A binder for this site on holo-[acyl-carrier-protein] synthase from Bacilli has to cover a face built mostly of β-strands, where greasy side chains lie among serines, threonines and charged groups. The chemical problem is to bury the nonpolar surface without leaving polar groups cut off from both water and a partner.

The target sequence: MILGVGTDLVEINRIKNNYLRLAERVLTDKELKLFSEFQNEKRKLEYLAGRFAAKEAYAKALGTGIGDVSFKDIEVLHDELGKPYINVQNDTKVHLSISHTEQYAIAFVIIEK

The starting design, a 71-residue minibinder: DNEDKLTEEELEEFMKEAKKVLKEAKKISRKLLKKEKEKGSPEYLRVKKFFRDAFKEAEKMMKEIKEAHNQ

The predicted pose of the binder on its target:
Amino acid sequence: MILGVGTDLVEINRIKNNYLRLAERVLTDKELKLFSEFQNEKRKLEYLAGRFAAKEAYAKALGTGIGDVSFKDIEVLHDELGKPYINVQNDTKVHLSISHTEQYAIAFVIIEK
Amino acid sequence: DNEDKLTEEELEEFMKEAKKVLKEAKKISRKLLKKEKEKGSPEYLRVKKFFRDAFKEAEKMMKEIKEAHNQ
Repeated sequence: MILGVGTDLVEINRIKNNYLRLAERVLTDKELKLFSEFQNEKRKLEYLAGRFAAKEAYAKALGTGIGDVSFKDIEVLHDELGKPYINVQNDTKVHLSISHTEQYAIAFVIIEK
Repeated sequence: DNEDKLTEEELEEFMKEAKKVLKEAKKISRKLLKKEKEKGSPEYLRVKKFFRDAFKEAEKMMKEIKEAHNQ
């Protein structure tokens, strides 16, 4: 059963000036660990924008509205091949498609039960 | 720090990457819609609408970026 579908787009220039504060509000501890390991600011911004777009798309797919605290309840990890996925603690299956450039990140989420 | 408009090259890269995301999503949506239809699911029309609305929103976002570039 499809519970919802969502998409979102993040403009990197809009998050650039305060991205460390945004990272602290949006990223989980595991995500922050990887975020801190990037040496390049552009790489940090692409990673953050990608996670932010993925979490926004997931929130839209849920259709319930998500506050700032809820972003930390959504965890985007990567598998052994480096493919991102949303780590869920329920019996749902989440399909995630995400990509980015230096300027934008886009995500598409499908929640299936 | 640079707020300059996208270059033509940057726009092409963005459009390429966005189309890849949408192509993957459309492939998955077709499989899931087929499963709902084969089950005779009462949810088929609702699920179809979910995908239609989300793809329309994604295409609108891409169009807005393209139009901003062409100004």

All structures and binding effects here are computed, not measured.

In the starting model, two binder helices lie across the strands. The binder's Val21, Ala25, Phe51, Ala54 and Phe55 cover a hydrophobic patch formed by the target's Val5, Ile106, Phe108 and Ile110. Alongside, binder Glu10, Glu17 and Glu24 hydrogen-bond to target Gln103, Ser99 and Ser97, respectively. Each trial mutates the best design so far, called the parent.

Trial 1 makes A18L/I28R/L32F/R46D, and the takeaway is that predicted binding deteriorates. In the parent, binder Ile28 rests against target His95 and Ile110, and Leu32 against target Ile2, while Ala18 and Arg46 only graze the surface. The variant cannot be placed reliably, so its contacts are unknown. A charge at position 28 may suit its nonpolar neighbor poorly, but any of the four mutations could be responsible.

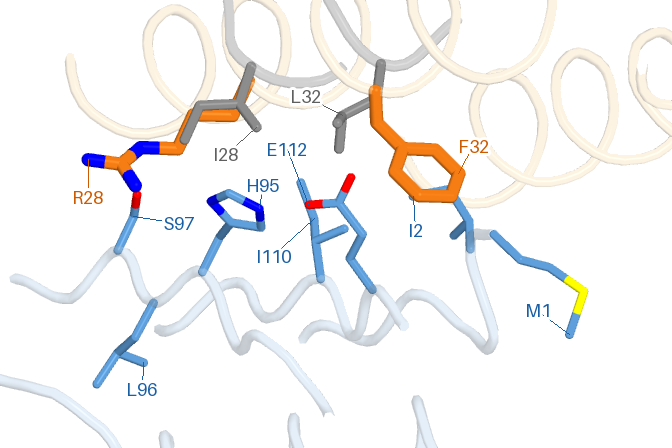
L32F and I28R overlaid on the parent's pose, with old side chains in gray, new ones in orange, and target residues including Ile2, His95 and Ile110 in blue. Only one of the repeated predictions is pictured each time, with dashes for its possible hydrogen bonds; only those that persist from model to model count as bonds in the text.

With A54M in trial 2, modelled binding comes out weaker than for the parent. Ala54, on the binder's second helix, fits against target Val5 and Phe108. Methionine is also nonpolar but much longer, and although no dependable pose emerges, crowding is a reasonable inference.

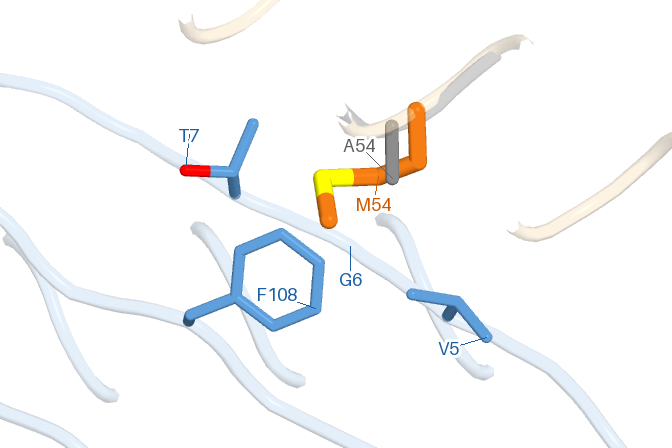
A54M overlaid on the parent's pose, beside target Val5, Thr7 and Phe108.

The A25Y mutation of trial 3 is predicted to hurt binding. Ala25 meets target Phe108 from the binder's first helix. The tyrosine variant has no trustworthy placement; probably the helix lies too close to the strands here to admit a ring.

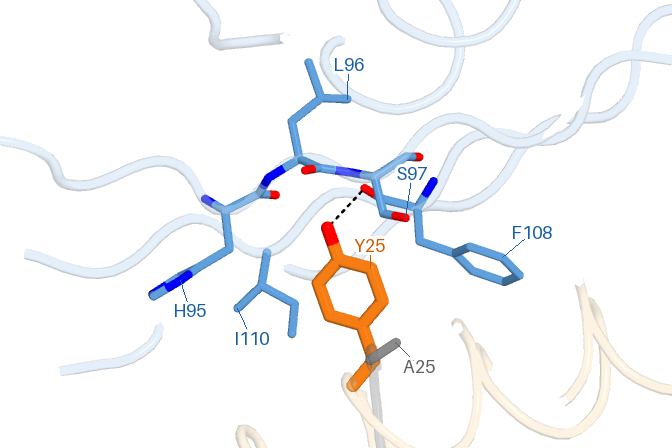
A25Y with target His95, Ser97, Phe108 and Ile110.

Trial 4 sets E3F against the target, and the prediction is unfavorable. Glu3, in a loop at the binder's start, only brushes target Asn13, and the variant's pose is uncertain. So faint a contact does not explain the loss.

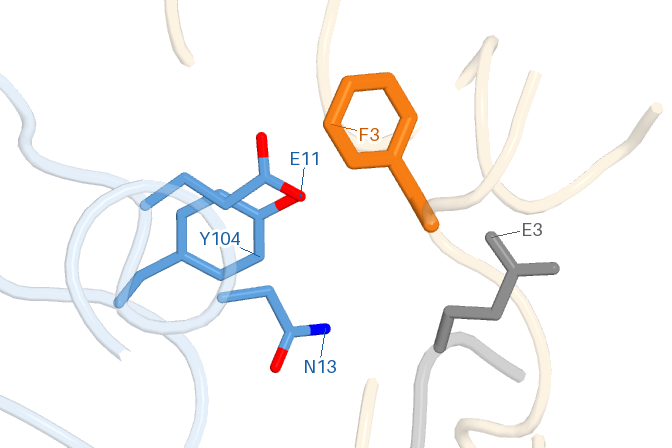
E3F overlaid on the parent's pose, near target Glu11, Asn13 and Tyr104.

Trial 5 brings L22H to the binder, and the computed outcome is essentially no change. Leu22 on the first helix leans on target Phe108, whereas histidine only skims that ring and Ile106. Binder Val21 also loses contact with target Ser97. Position 22 seems peripheral enough to take a more polar residue, but the mutation is not kept.

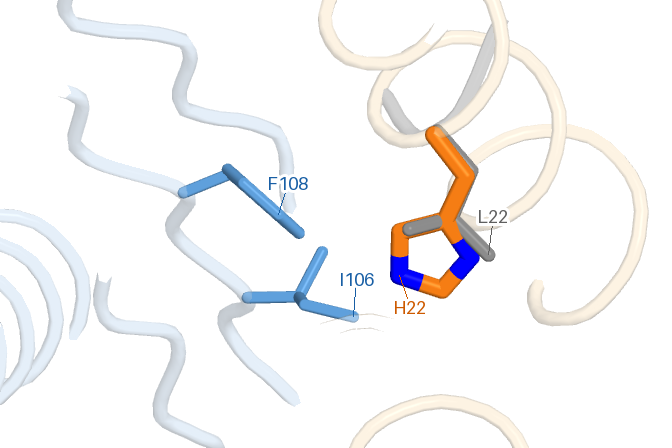
L22H beside target Ile106 and Phe108.

By the calculations, E3D in trial 7's neighborhood is still to come; first, F14T in trial 6 appears to be neutral. Phe14 on the first helix lies against target Leu9 and Tyr104. Threonine keeps the Tyr104 contact, gives up Leu9 and hydrogen-bonds to target Thr101, while binder Leu32 gains contact with target Ile110. These gains may offset the lost ring. The parent stays as it is.

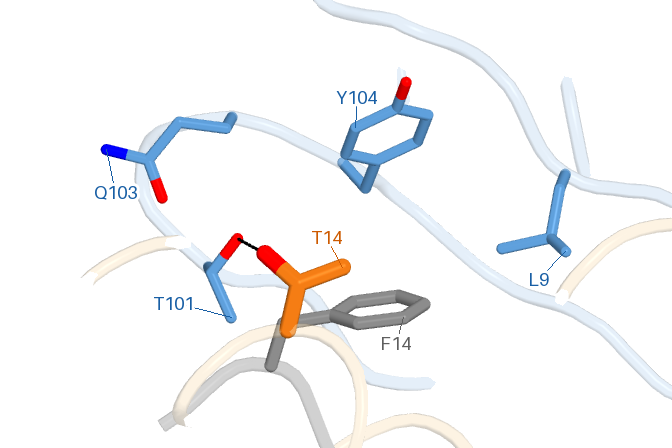
F14T among target Leu9, Thr101, Gln103 and Tyr104.

Here is the takeaway for E3D, trial 7: predicted binding holds steady. Aspartate preserves both the loop's negative charge and its glancing approach to target Asn13, so little changes chemically. The starting design remains the parent.

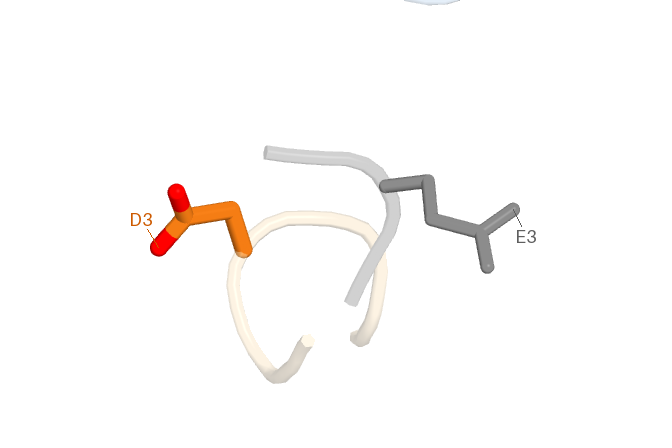
E3D with the parent overlaid on the new pose, and no target residue close enough to draw.

With E3G/D4E/K5E/R46K in trial 8, computed binding comes out weaker than for the parent. Binder Asp4 and Lys5 have no lasting target contact, Glu3 has very little, and Arg46 lightly meets target Met1, Ile2 and Leu3. No reliable pose is found, and the old contacts leave the decline unexplained.

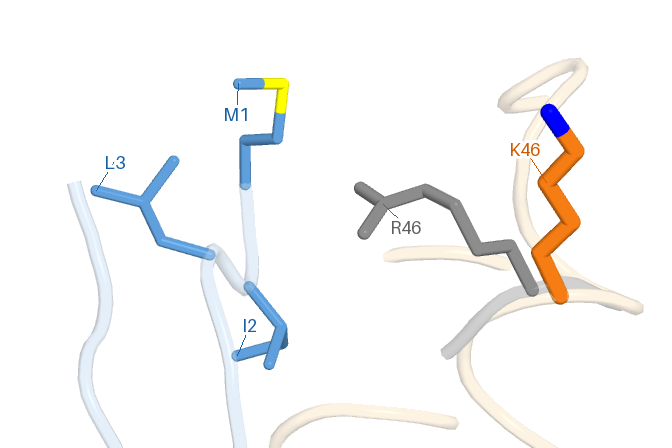
R46K overlaid on the parent's pose, next to target Met1, Ile2 and Leu3.

The K35R mutation of trial 9 is predicted to help binding. Lys35 on the first helix has no steady partner, but arginine forms a salt bridge with target Glu112. Both residues are positive, so the gain likely comes from geometry: arginine reaches slightly farther, and its flat guanidinium group pairs well with a carboxylate. This design becomes the parent.

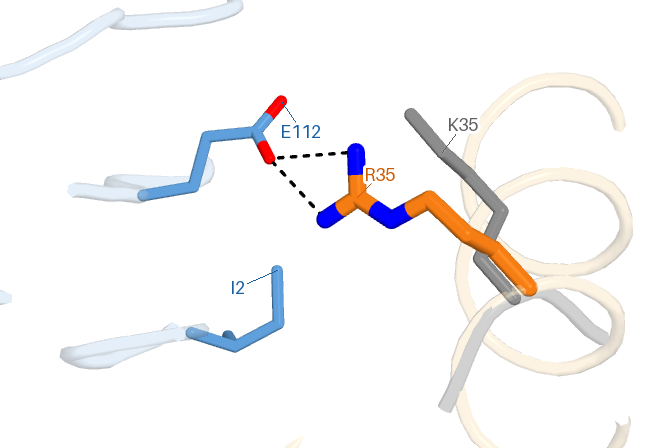
K35R with target Ile2 and Glu112.

Trial 10 sets E13Y/F14W/L22F/F50Y against the target, and the prediction is strongly unfavorable. In the parent, Glu13 contacts target Thr101, Phe14 covers target Leu9 and Tyr104, Leu22 meets target Phe108, and Phe50 lies along target Leu3 to Val5. Every replacement is bulkier, which may keep the helices from settling, but no credible pose shows this.

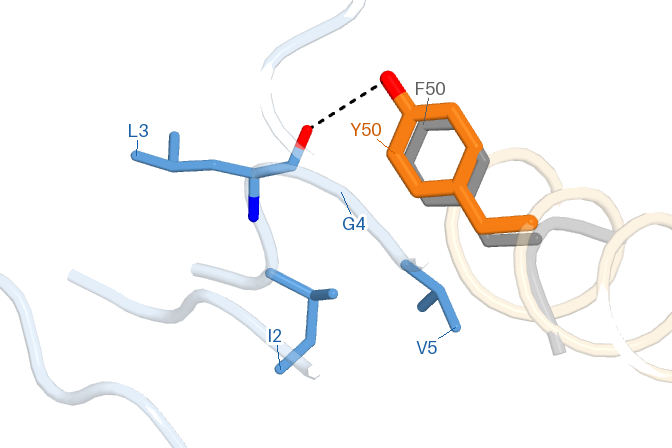
F50Y alongside target Ile2, Leu3, Gly4 and Val5.

Trial 11 brings L6F/I28L/R35P/F55R to the binder, and the computed outcome is a steep decline. The new contacts cannot be determined. Proline removes the salt bridge to target Glu112 and tends to break helices, while Arg55 puts a charge where a ring met target Phe108. Either could be costly, as could reshaping Leu6 against target Gln103 and Tyr104, or Ile28 against target His95 and Ile110.

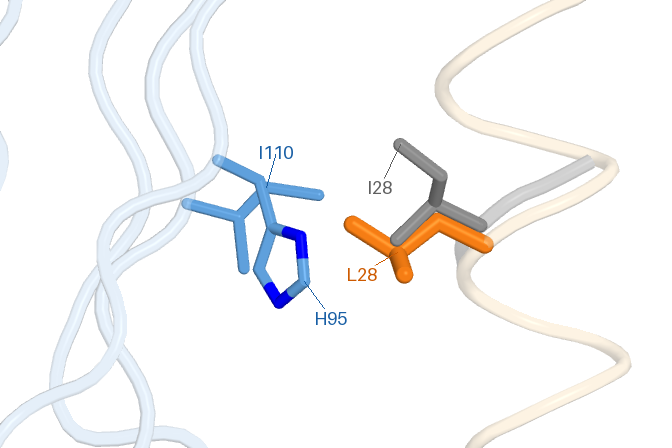
I28L beside target His95 and Ile110.

By the calculations, E10D/E17R/L22M/F50I in trial 12 appears to compromise binding severely. The glutamate that bonds to target Gln103 is shortened, and the one that bonds to target Ser99 has its charge reversed. Nonpolar residues facing target Phe108 and Val5 change too. Lost hydrogen bonds are one plausible cause, though the variant's placement is unresolved.

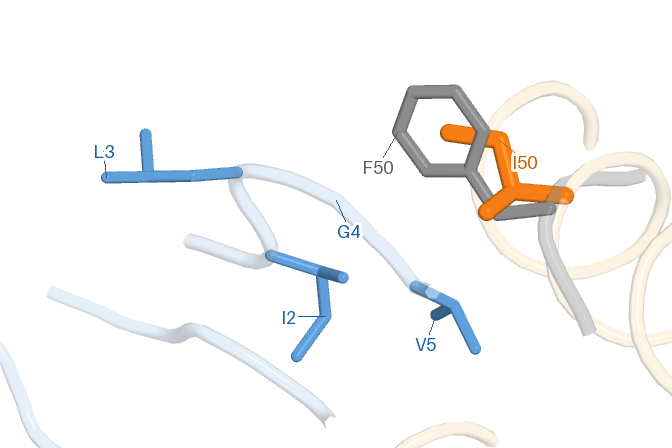
F50I alongside target Ile2 through Val5.

The takeaway for E10Y/E17Y/L32R/F51M, trial 13, is that predicted binding deteriorates sharply. The same two glutamates become large aromatics, Leu32 becomes charged beside target Ile2, and Phe51 loses the ring that covers target Val5 and Ile110. With polar and nonpolar contacts altered together and no dependable pose, no single mutation can be blamed.

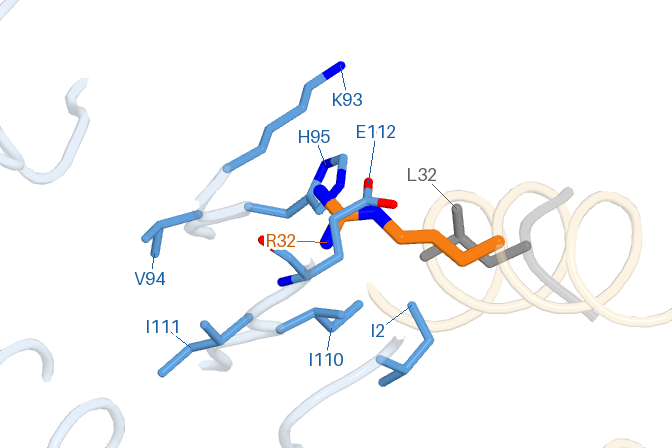
L32R overlaid on the parent's pose, near target Ile2, His95, Ile110 and Glu112.

With E13S/I28V/F50L/A58H in trial 14, modelled binding comes out far stronger than for the parent. Ala58 on the second helix hardly reaches target Thr7, whereas histidine hydrogen-bonds to it and presses against Thr7, Ile106 and Phe108. An imidazole offers both a flat ring and polar nitrogens, which suits a spot where a hydroxyl borders a greasy patch.

The other three side chains shrink. Val28 keeps its contacts with target His95 and Ile110, Ser13 only grazes target Thr101, and Leu50 skims target Ile2, Gly4 and Val5. Binder Leu22 also eases off target Phe108. His58 is the most visible gain, but no variant isolates it, so the credit belongs to the set. All four mutations are carried forward.

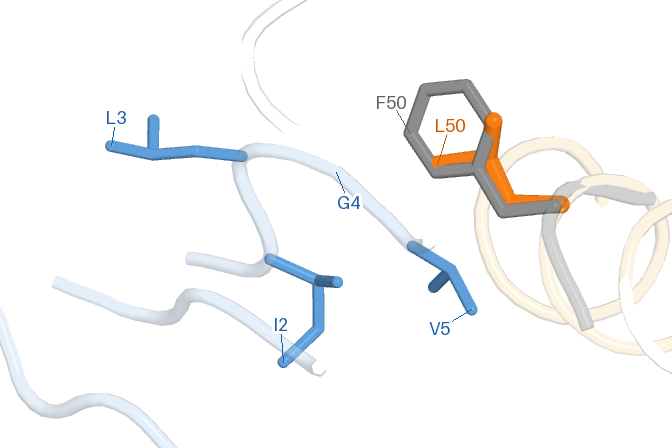
F50L next to target Ile2, Leu3, Gly4 and Val5.

The A25K mutation of trial 15 is predicted to hurt binding greatly. Where alanine meets only target Phe108, lysine also reaches His95, Leu96, Ser97 and Ile110, and hydrogen-bonds to Ser97. Yet binder Val21 loses its packing against target Ser99 and Ile106, as does His58 against target Thr7. As with tyrosine, size is the likely problem, perhaps worsened here by a partly buried charge. One residue can gain contacts at the expense of the interface.

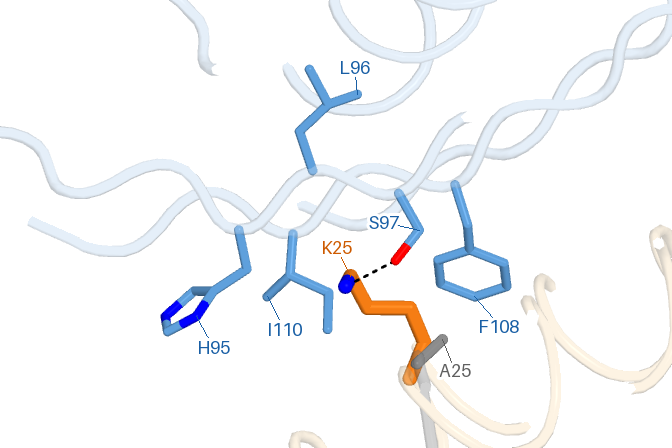
A25K among target His95, Leu96, Ser97, Phe108 and Ile110.

Trial 16 sets L22Y against the target, and the prediction is no appreciable effect. Binder Leu22 now only brushes target Phe108, and tyrosine makes no lasting contact. As with histidine, there seems little to lose here, and the parent is retained.

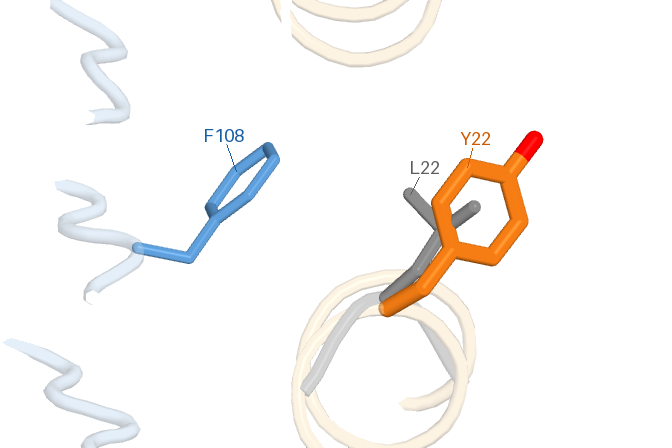
L22Y with target Phe108.

The best design is that of trial 14, which carries E13S/I28V/K35R/F50L/A58H and is predicted to bind far better than the start: DNEDKLTEEELESFMKEAKKVLKEAKKVSRKLLKREKEKGSPEYLRVKKLFRDAFKEHEKMMKEIKEAHNQ

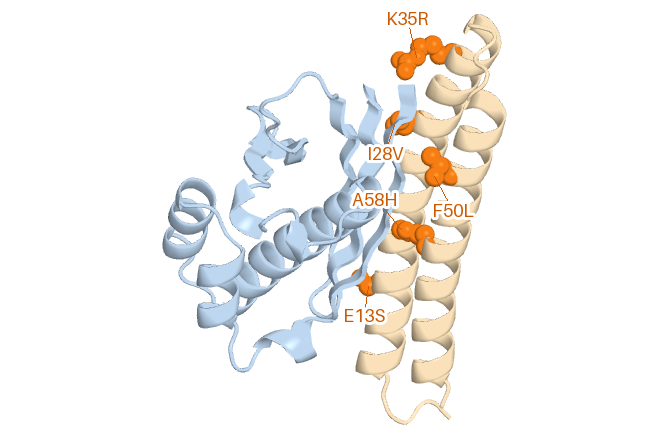
The final complex, with the target in pale blue, the binder in pale orange, and the side chains changed by E13S/I28V/K35R/F50L/A58H as orange spheres.

For this target, the predictions favor a closely fitted nonpolar center. Binder Val21, Val28, Phe51 and Phe55 cover the patch around target Phe108 and Ile110, with small alanines at positions 25 and 54. Binder Leu32 and Val47 extend the cover to target Ile2, and Met61 and Ile65 to target Leu9.

Around that center, they favor polar side chains that reach a partner: binder glutamates 10, 17, 24 and 57 for target Gln103, Ser99, Ser97 and Lys60, Arg35 for target Glu112, and Arg46 for the backbone of target Ile2. Histidine at 58, facing target Thr7, is favored in company with smaller residues at 13, 28 and 50. Position 14 accepts threonine in the starting design, and position 22 is fairly tolerant.

The clearest thing to avoid is added bulk at 25 or 54, and phenylalanine at 3 is also disfavored. Less certainly, since the evidence comes from combined mutations, the predictions argue against charges at nonpolar positions 28, 32 and 55, proline in the first helix, and replacing the glutamates at 10 and 17.